Mutating a minibinder against a DUF2158 domain-containing protein

The target is a DUF2158 domain-containing protein from Paracoccaceae: MAQIVGKDLVMRRHGMTVHLRYDVDGTVEVKAPLLDGVGRWVLVGDSLCMTLTEGPRRGETCHVFEDIGGGGYKNSEGQILRQR

The starting minibinder is: MSEIMREVLEIIYLMFKMAKKLDPKYRKKLLDAASEYMMMLLFYPKKFEKEENQKKALKILKKIYKKYKKKVN

This is the structural model for those sequences.
């Protein structure tokens, strides 16, 4: 299981830089040009599932992360995130 | 980025901008919808890989925007 908890992760999507951090206290932070979000995450099996506290509950996002070396991680959607 | 995806991003942007002008009782619903689609766009690229799904998202977002635009004073 990838150990991404406590790390500042960065990816690019449609020309946007997206920052993601799953904290040990169960909070999650997402920062993107149109969206600054804070929420909660839980581990369900191998999946880290987050829900923003100010968003719709249907917006739960569940990803499994694979350590691909060099400070990089690949999520179950095939997105590449790198630790800053 | 495809033209349809650019339109999706533009309508999401307009939804966030319009929320500032809405009566507070509608503002949360519009922001929740815009945020939901932004989260899907950012974190579920496979859903938007096909043009058909991009078109469906755009149609839904336009309908939502039009609904709440009527409520801007």
């Amino acid at each position: 299981m990838a150990q991404i908890v406590g790390k500042d992760l960065v990816m690019r999507r449609h020309g946007m830089t997206v920052h993601l951090r799953y904290d040990v206290d169960g909070t999650v932070e997402v920062k993107a040009p149109l969206l600054d979000g804070v929420g909660r995450w839980v581990l369900v099996g191998d999946s880290l599932c987050m829900t923003l506290t100010e968003g719709p509950r249907r917006g739960e996002t569940c990803h499994v992360f694979e350590d691909i070396g060099g400070g990089g991680y690949k999520n179950s959607e095939g997105q590449i995130l790198r630790q800053r | 980025m495809s033209e349809i995806m650019r339109e999706v991003l533009e309508i999401i942007y307009l939804m966030f901008k319009m929320a500032k002008k809405l009566d507070p009782k509608y503002r949360k619903k519009l922001l929740d919808a815009a945020s939901e689609y932004m989260m899907m766009l950012l974190f579920y690229p496979k859903k938007f890989e096909k043009e058909e799904n991009q078109k469906k998202a755009l149609k839904i977002l336009k309908k939502i925007y039009k609904k709440y635009k009527k409520k801007v004073n």

Every structure and outcome here comes from computer prediction, and none from a laboratory measurement.

What does L9R+Y44T do to the starting binder? The candidate ranks about the same, so the start remains the incumbent, the best design so far. In helix 1, R9 trades packing on target H14 for a hydrogen bond to its backbone. In the loop after helix 2, Y44 lies against target T61 and E77 and bonds to the C62 backbone, whereas T44 only grazes E77. Binder S35 also picks up target P56, so gains and losses may cancel.

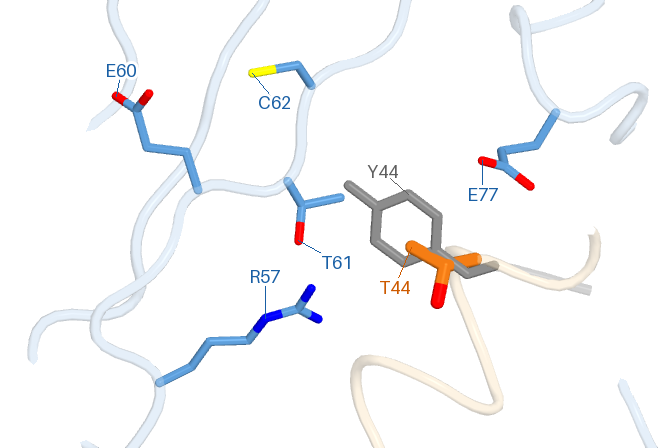
Y44T near target T61, C62 and E77, with the old side chain gray, the new one orange and target residues blue. These views use one predicted model apiece and draw its polar contacts as dashes; a bond that most other predictions lack is treated as absent in the text.

How does M40I+L42N fare in helix 2? It ranks worse, and the binder cannot be placed with confidence. In the incumbent, M40 has no lasting target contact, while L42 rests on target R13 and V18. A polar asparagine probably suits that partly greasy site poorly, though M40I may share the blame.

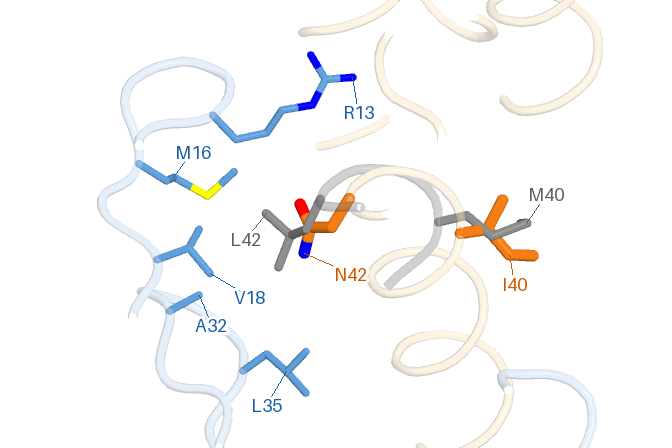
M40I+L42N laid onto the incumbent's pose, near target R13, V18 and L35.

What happens with Y44Q alone? This candidate is predicted to bind more tightly and becomes the incumbent. Q44 only brushes target T61 and E77 and gives up the bond to C62, while binder F43 loses target T61. These losses do not explain the gain, but they suggest that the loop can do without an aromatic ring.

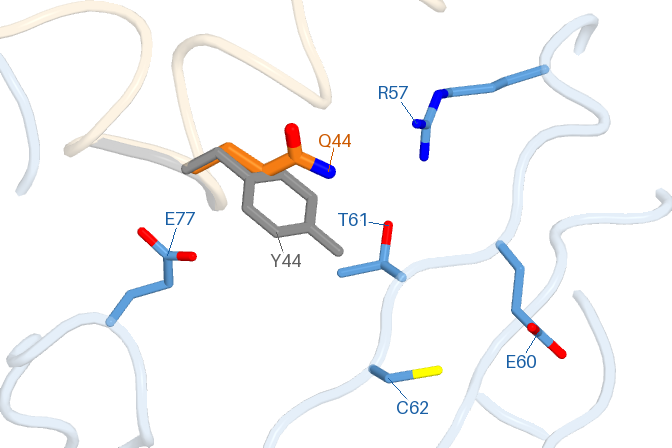
Y44Q beside target T61, C62 and E77.

Where does M39D+F43H rank? It underperforms in silico and adopts a different pose. Binder M39 had leaned on target L35 and L52, and F43 had nestled among target M11, V18, V30, M50 and H63. Now D39 skims target P56, while H43 lies against it and bonds to its backbone. The hydrophobic face of the target's strands seems a poor home for this more polar pair.

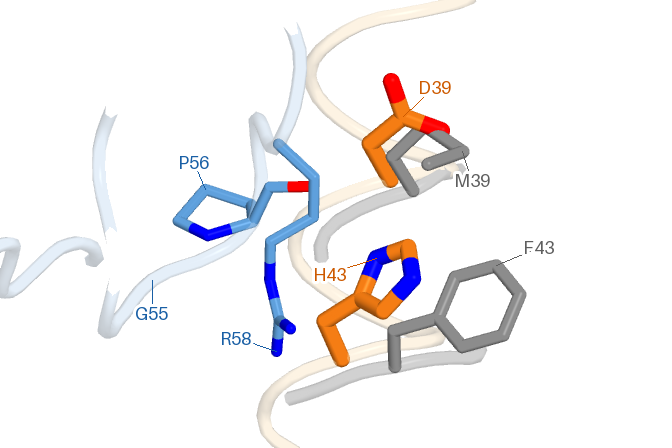
M39D+F43H near target G55, P56 and R58, with the old binder laid onto the new pose.

What is the effect of K28F+P45H? A much weaker binder is expected, with no reliable pose. K28 in helix 2 makes no consistent contact, whereas P45 at the start of helix 3 sits against target E77 and Q79. Proline's compact, rigid ring may both fit there and shape the turn, but the two mutations are not separated.

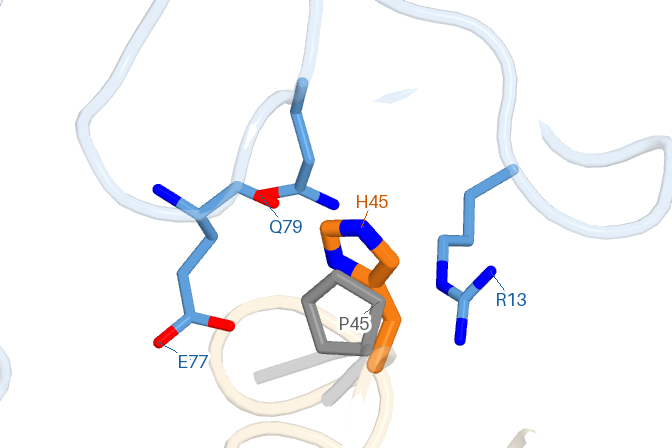
P45H laid onto the incumbent's pose, beside target R13, E77 and Q79.

How does I12T+L42Y compare with the incumbent? It ranks far better, and both mutations carry forward. Y42 keeps leucine's contacts with target R13 and V18 and its backbone bond to Q79, then adds M16, A32, L35 and a hydrogen bond to the P33 backbone. A large ring with a polar tip plausibly fills this site more fully.

Helix 1 changes too: T12 meets target L34, where I12 had no steady partner. Binder M15 and L31 also gain target L34, and F16 gains target P33, while binder M1, Y13 and L41 lose packing. Neither mutation can claim the improvement alone.

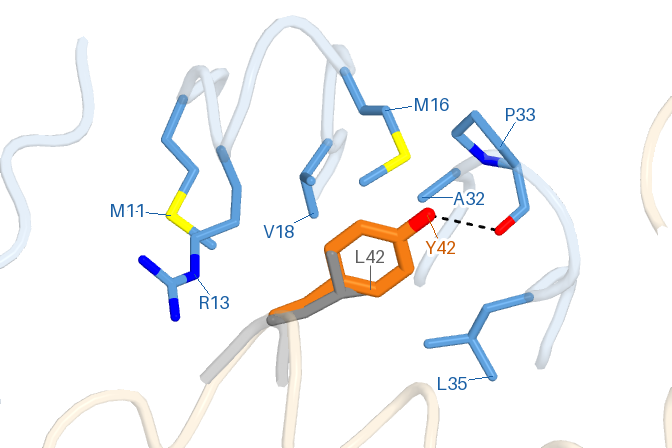
L42Y among target R13, M16, V18, A32, P33 and L35.

What follows from S35F+P45H? The candidate ranks far worse, and its placement is uncertain. Binder S35 only grazes target L35 and R57, and phenylalanine may be too bulky there. P45, which lies on target E77 and Q79, is again replaced in a badly losing pair, which casts suspicion on P45H without isolating it.

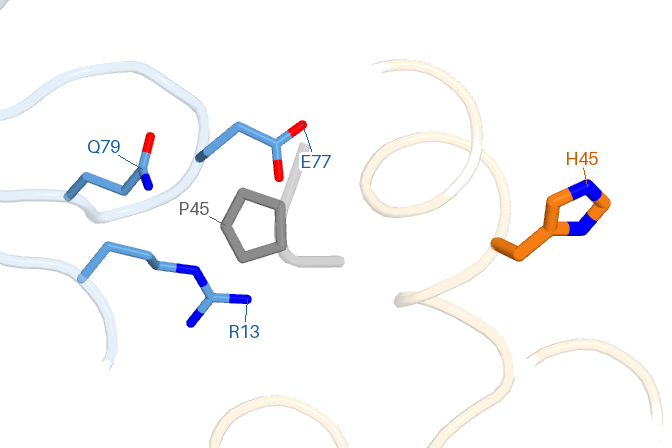
P45H overlaid on the incumbent's pose, near target R13, E77 and Q79.

What does M38K+L41R do in helix 2? Binding is predicted to be far weaker, and no dependable pose emerges. Binder M38 had covered target L34, and the L41 backbone had bonded to target R13. The mutations would put positive charge beside a leucine and near an arginine, and either could be unfavorable.

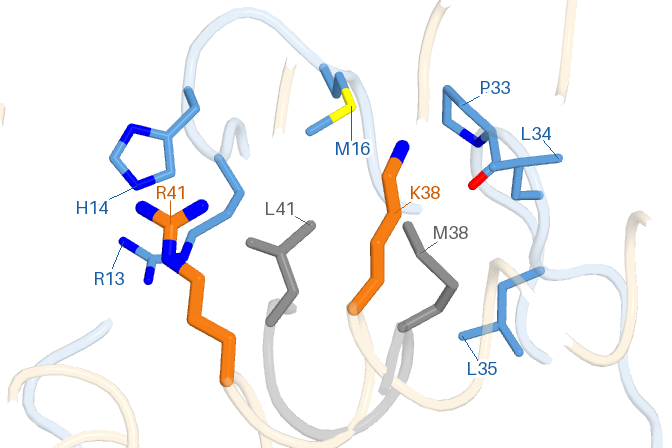
M38K+L41R laid onto the incumbent's pose, near target R13, H14 and L34.

Does F16Y+Q44T move the ranking? It comes out about level, and the incumbent stays. Y16 touches target P33 and L34 just as phenylalanine does, and T44 settles against target E77, which glutamine only brushes. Binder D32 is also no longer close to the like charge of target E54, yet no net benefit appears.

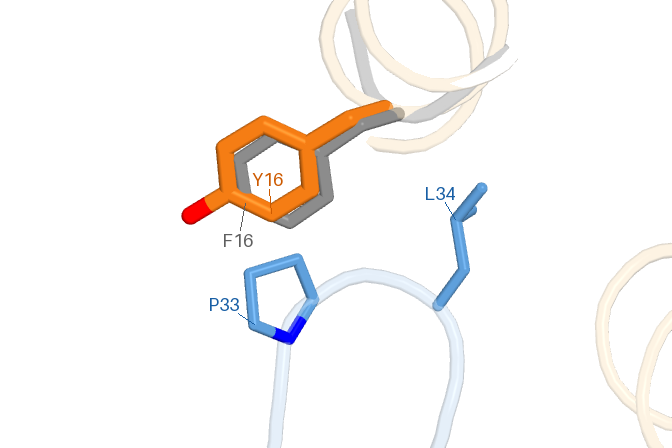
F16Y beside target P33 and L34.

What about L41V? It is expected to be a weaker binder and is dropped. The backbone hydrogen bond to target R13 survives, so the contacts do not account for the result. One possibility is that valine, which branches close to the backbone, suits helix 2 less well.

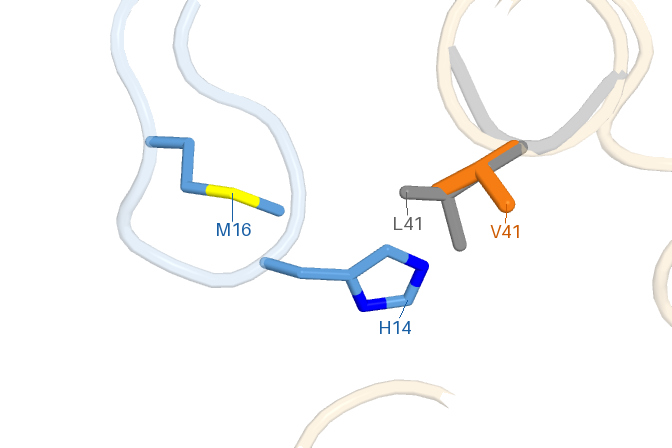
L41V near target H14 and M16.

How does the binder respond to F16E? Its ranking is essentially unchanged, so F16 stays. Glutamate still lies along target P33 and L34 and adds a hydrogen bond to the L34 backbone. Elsewhere, binder K46 loses its bond to target S76, and binder D32 is no longer near target E54. Position 16 apparently does not require a ring.

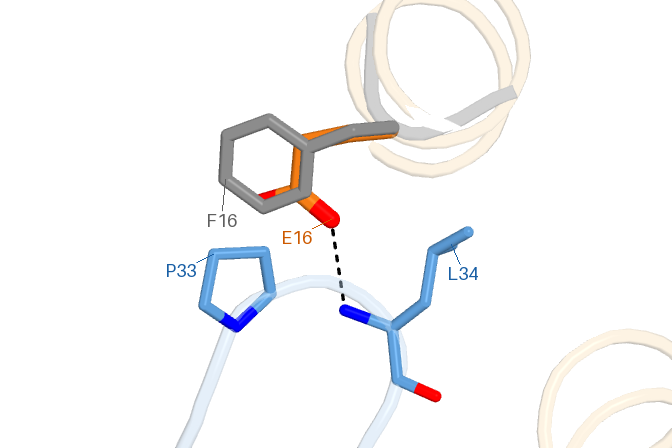
F16E beside target P33 and L34.

What comes of E36M? The candidate underperforms badly in silico. In helix 2, E36 lies against target R57 and forms a salt bridge with it, while neutral M36 merely grazes R58. Binder L9, M15 and F16 also lose contacts with target H14, L34 and P33, respectively. The charge pair may help seat the whole binder.

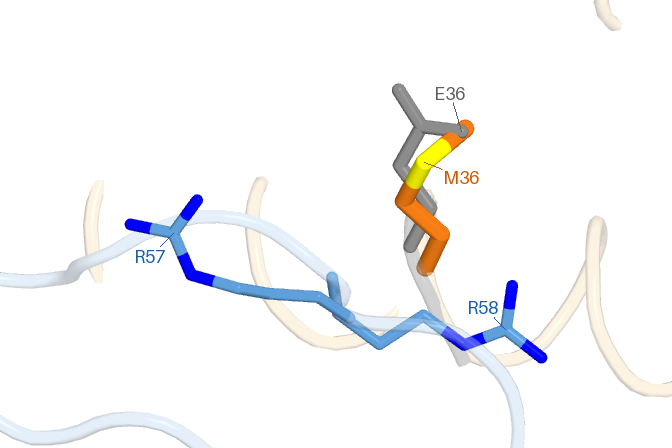
E36M near target R57 and R58.

How does L31Y+S35Q perform? It outperforms the incumbent in silico and takes its place. Y31 extends leucine's contact with target L34 to L35 and D36. Q35 rests on target L52 and P56, where serine had only skimmed L35 and R57. Binder D32 gains target P56 and is no longer beside the like charge of E54. Longer side chains seem to let helix 2 reach more of the target, though each mutation's share is unknown.

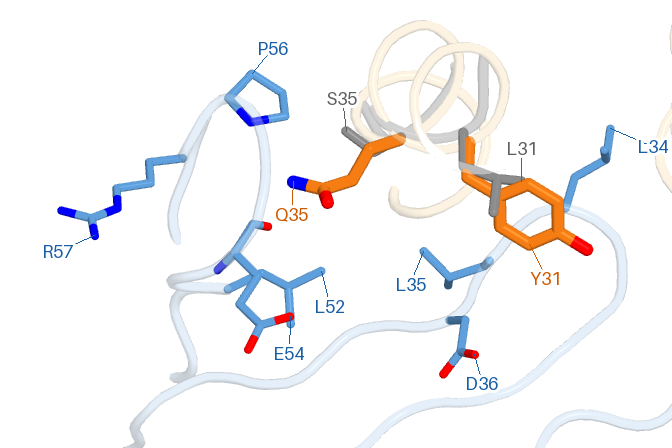
L31Y+S35Q with target L34, L35, D36, L52 and P56.

Where does Y31E+M39Q land? It is predicted to bind far more weakly, in an altered pose. E31 keeps no stable contact in place of tyrosine's hold on target L34, L35 and D36. Q39 just brushes target P56, whereas methionine had reached L35, M50 and L52. Losing nonpolar surface at these two positions is a likely cause.

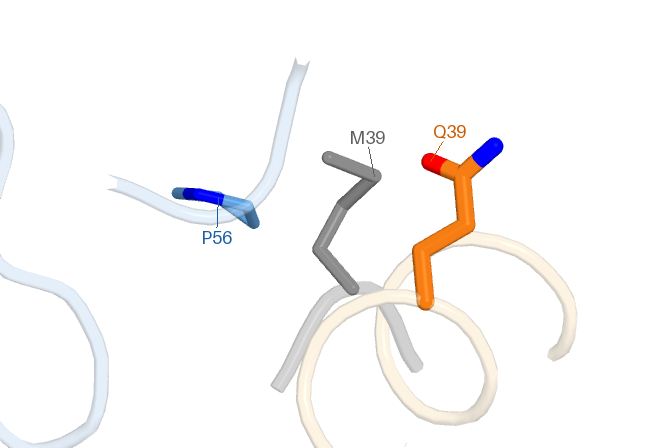
M39Q near target P56, with the old binder laid onto the new pose.

What results from L41F+F43N? The ranking is far worse, and the binder docks differently. F41 has no persistent contact, so the backbone bond to target R13 is gone. N43 bonds to the backbone of target P56, away from the hydrophobic pocket that F43 occupies. A small amide probably cannot anchor there, although L41F may also contribute.

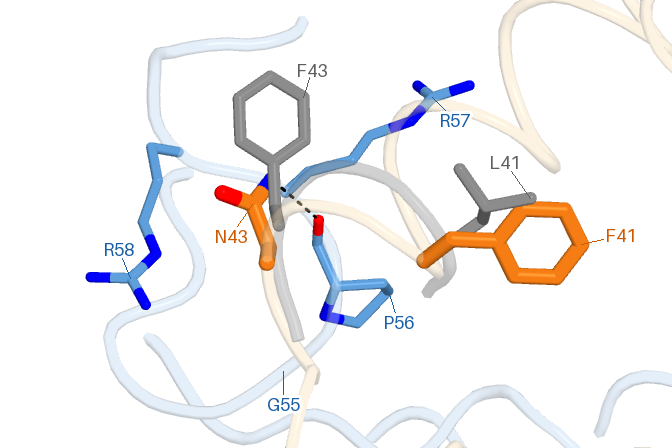
L41F+F43N near target P56, R57 and R58, with the old binder laid onto the new pose.

What does the charge reversal E36K do? It is expected to give a much weaker binder. In this incumbent, E36 forms its salt bridge with target R58, and K36 finds no steady partner. Binder L9, M15 and F16 lose the same contacts as with E36M, and new packing by L9, Y13 and Q35 does not make up the difference. Together, the two single mutations suggest that the target's arginine loop calls for a negative charge.

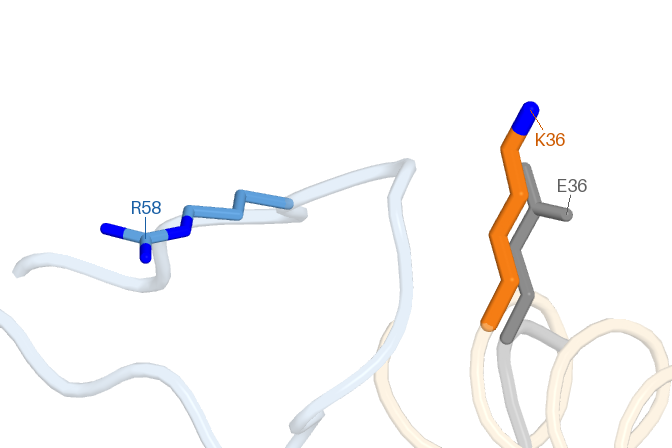
E36K near target R58.

How does M39Y rank? It ranks worse than the incumbent. Y39 retains target L35, M50 and L52, adds R58 and T61, and hydrogen-bonds to T61. Binder Y31 and Q35 make new contacts too, but F16, D32 and Q35 lose their packing on target L34, P56 and L52, respectively. The rigid ring may displace its neighbors, so a residue can gain contacts while the design loses ground.

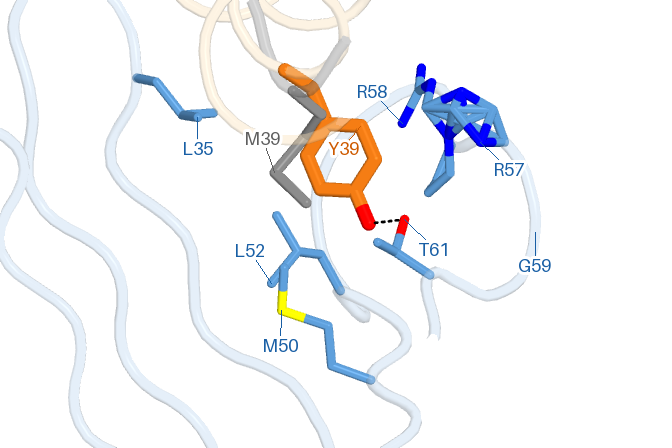
M39Y among target L35, M50, L52, R58 and T61.

What happens with E36K+F43L? This candidate is predicted to bind more weakly. The salt bridge to target R58 disappears again. L43 keeps target M11, V30 and H63, including the backbone bond, but no longer reaches V18 or M50. Binder M38 and Y42 gain packing on target L35 and P33, respectively. Since E36K alone causes a larger drop, this result does not show that leucine is harmful.

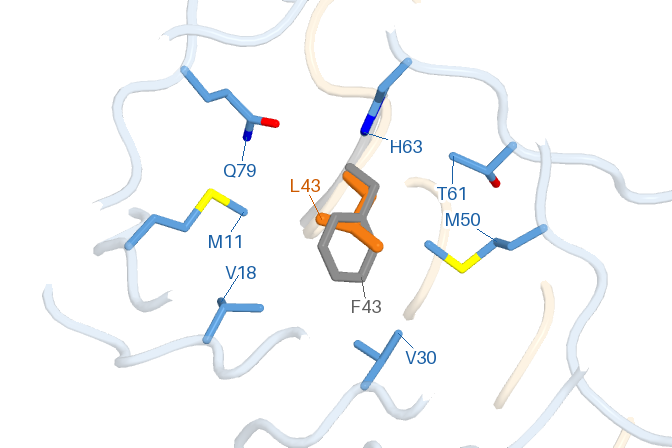
F43L among target M11, V18, V30, M50 and H63.

How does F43W fare? It underperforms by a wide margin in silico, with no trustworthy pose. F43 fits among target M11, V18, V30, M50 and H63, and its backbone bonds to H63. Tryptophan is also aromatic, so the likely difficulty is that its larger ring system does not fit.

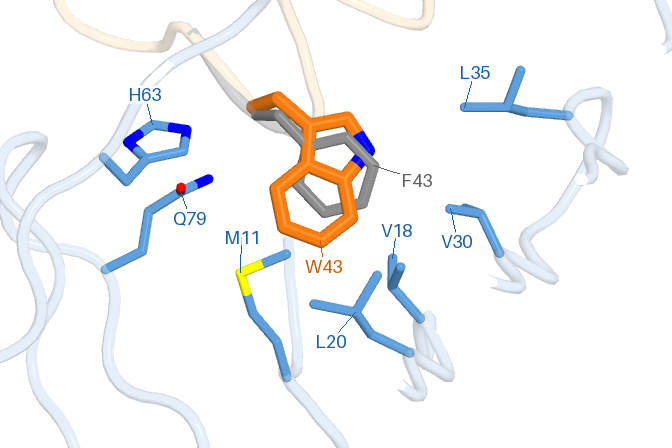
F43W laid onto the incumbent's pose, among target M11, V18, V30 and H63.

The best design overall carries I12T+L31Y+S35Q+L42Y+Y44Q, ranks far better than the start and has a confidently predicted interface. Its sequence is: MSEIMREVLEITYLMFKMAKKLDPKYRKKLYDAAQEYMMMLYFQPKKFEKEENQKKALKILKKIYKKYKKKVN

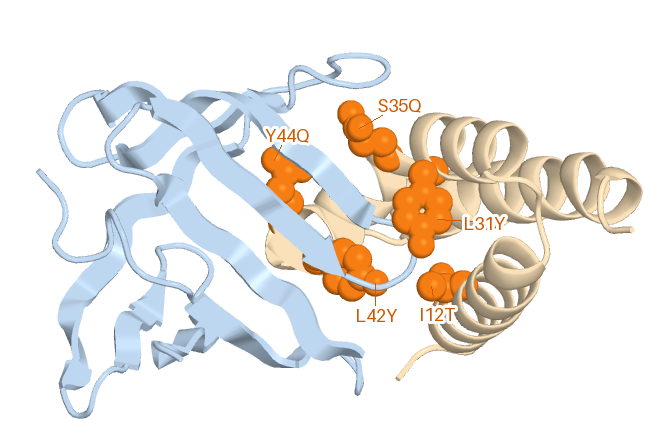
The final complex, with the target pale blue, the binder pale orange and side chains that differ from the start as orange spheres.

The predictions favor a binder whose helix 2 lays well-fitted hydrophobic side chains on the target's strands: flexible methionine at 39, phenylalanine at 43, and tyrosine at 42, which also bonds to the backbone of target P33. They favor glutamate at 36, facing target R57 and R58, and leucine over valine at 41. Around this core, the binder pair Y31 and Q35 reaches the target loops containing L34 and P56, while binder T12, M15, F16 and M38 gather around target L34. Binder M5 and L9 rest on target H14, and P45 and K46 hold target E77. Position 16 appears tolerant, and glutamine is preferred to tyrosine at 44.

The predictions disfavor removing or reversing the charge at 36, and enlarging 39 to tyrosine or 43 to tryptophan. On the less certain evidence of paired mutations, they also disfavor histidine at 45, and charged or small polar replacements for the hydrophobic and aromatic side chains at 31, 38, 39, 41, 42 and 43.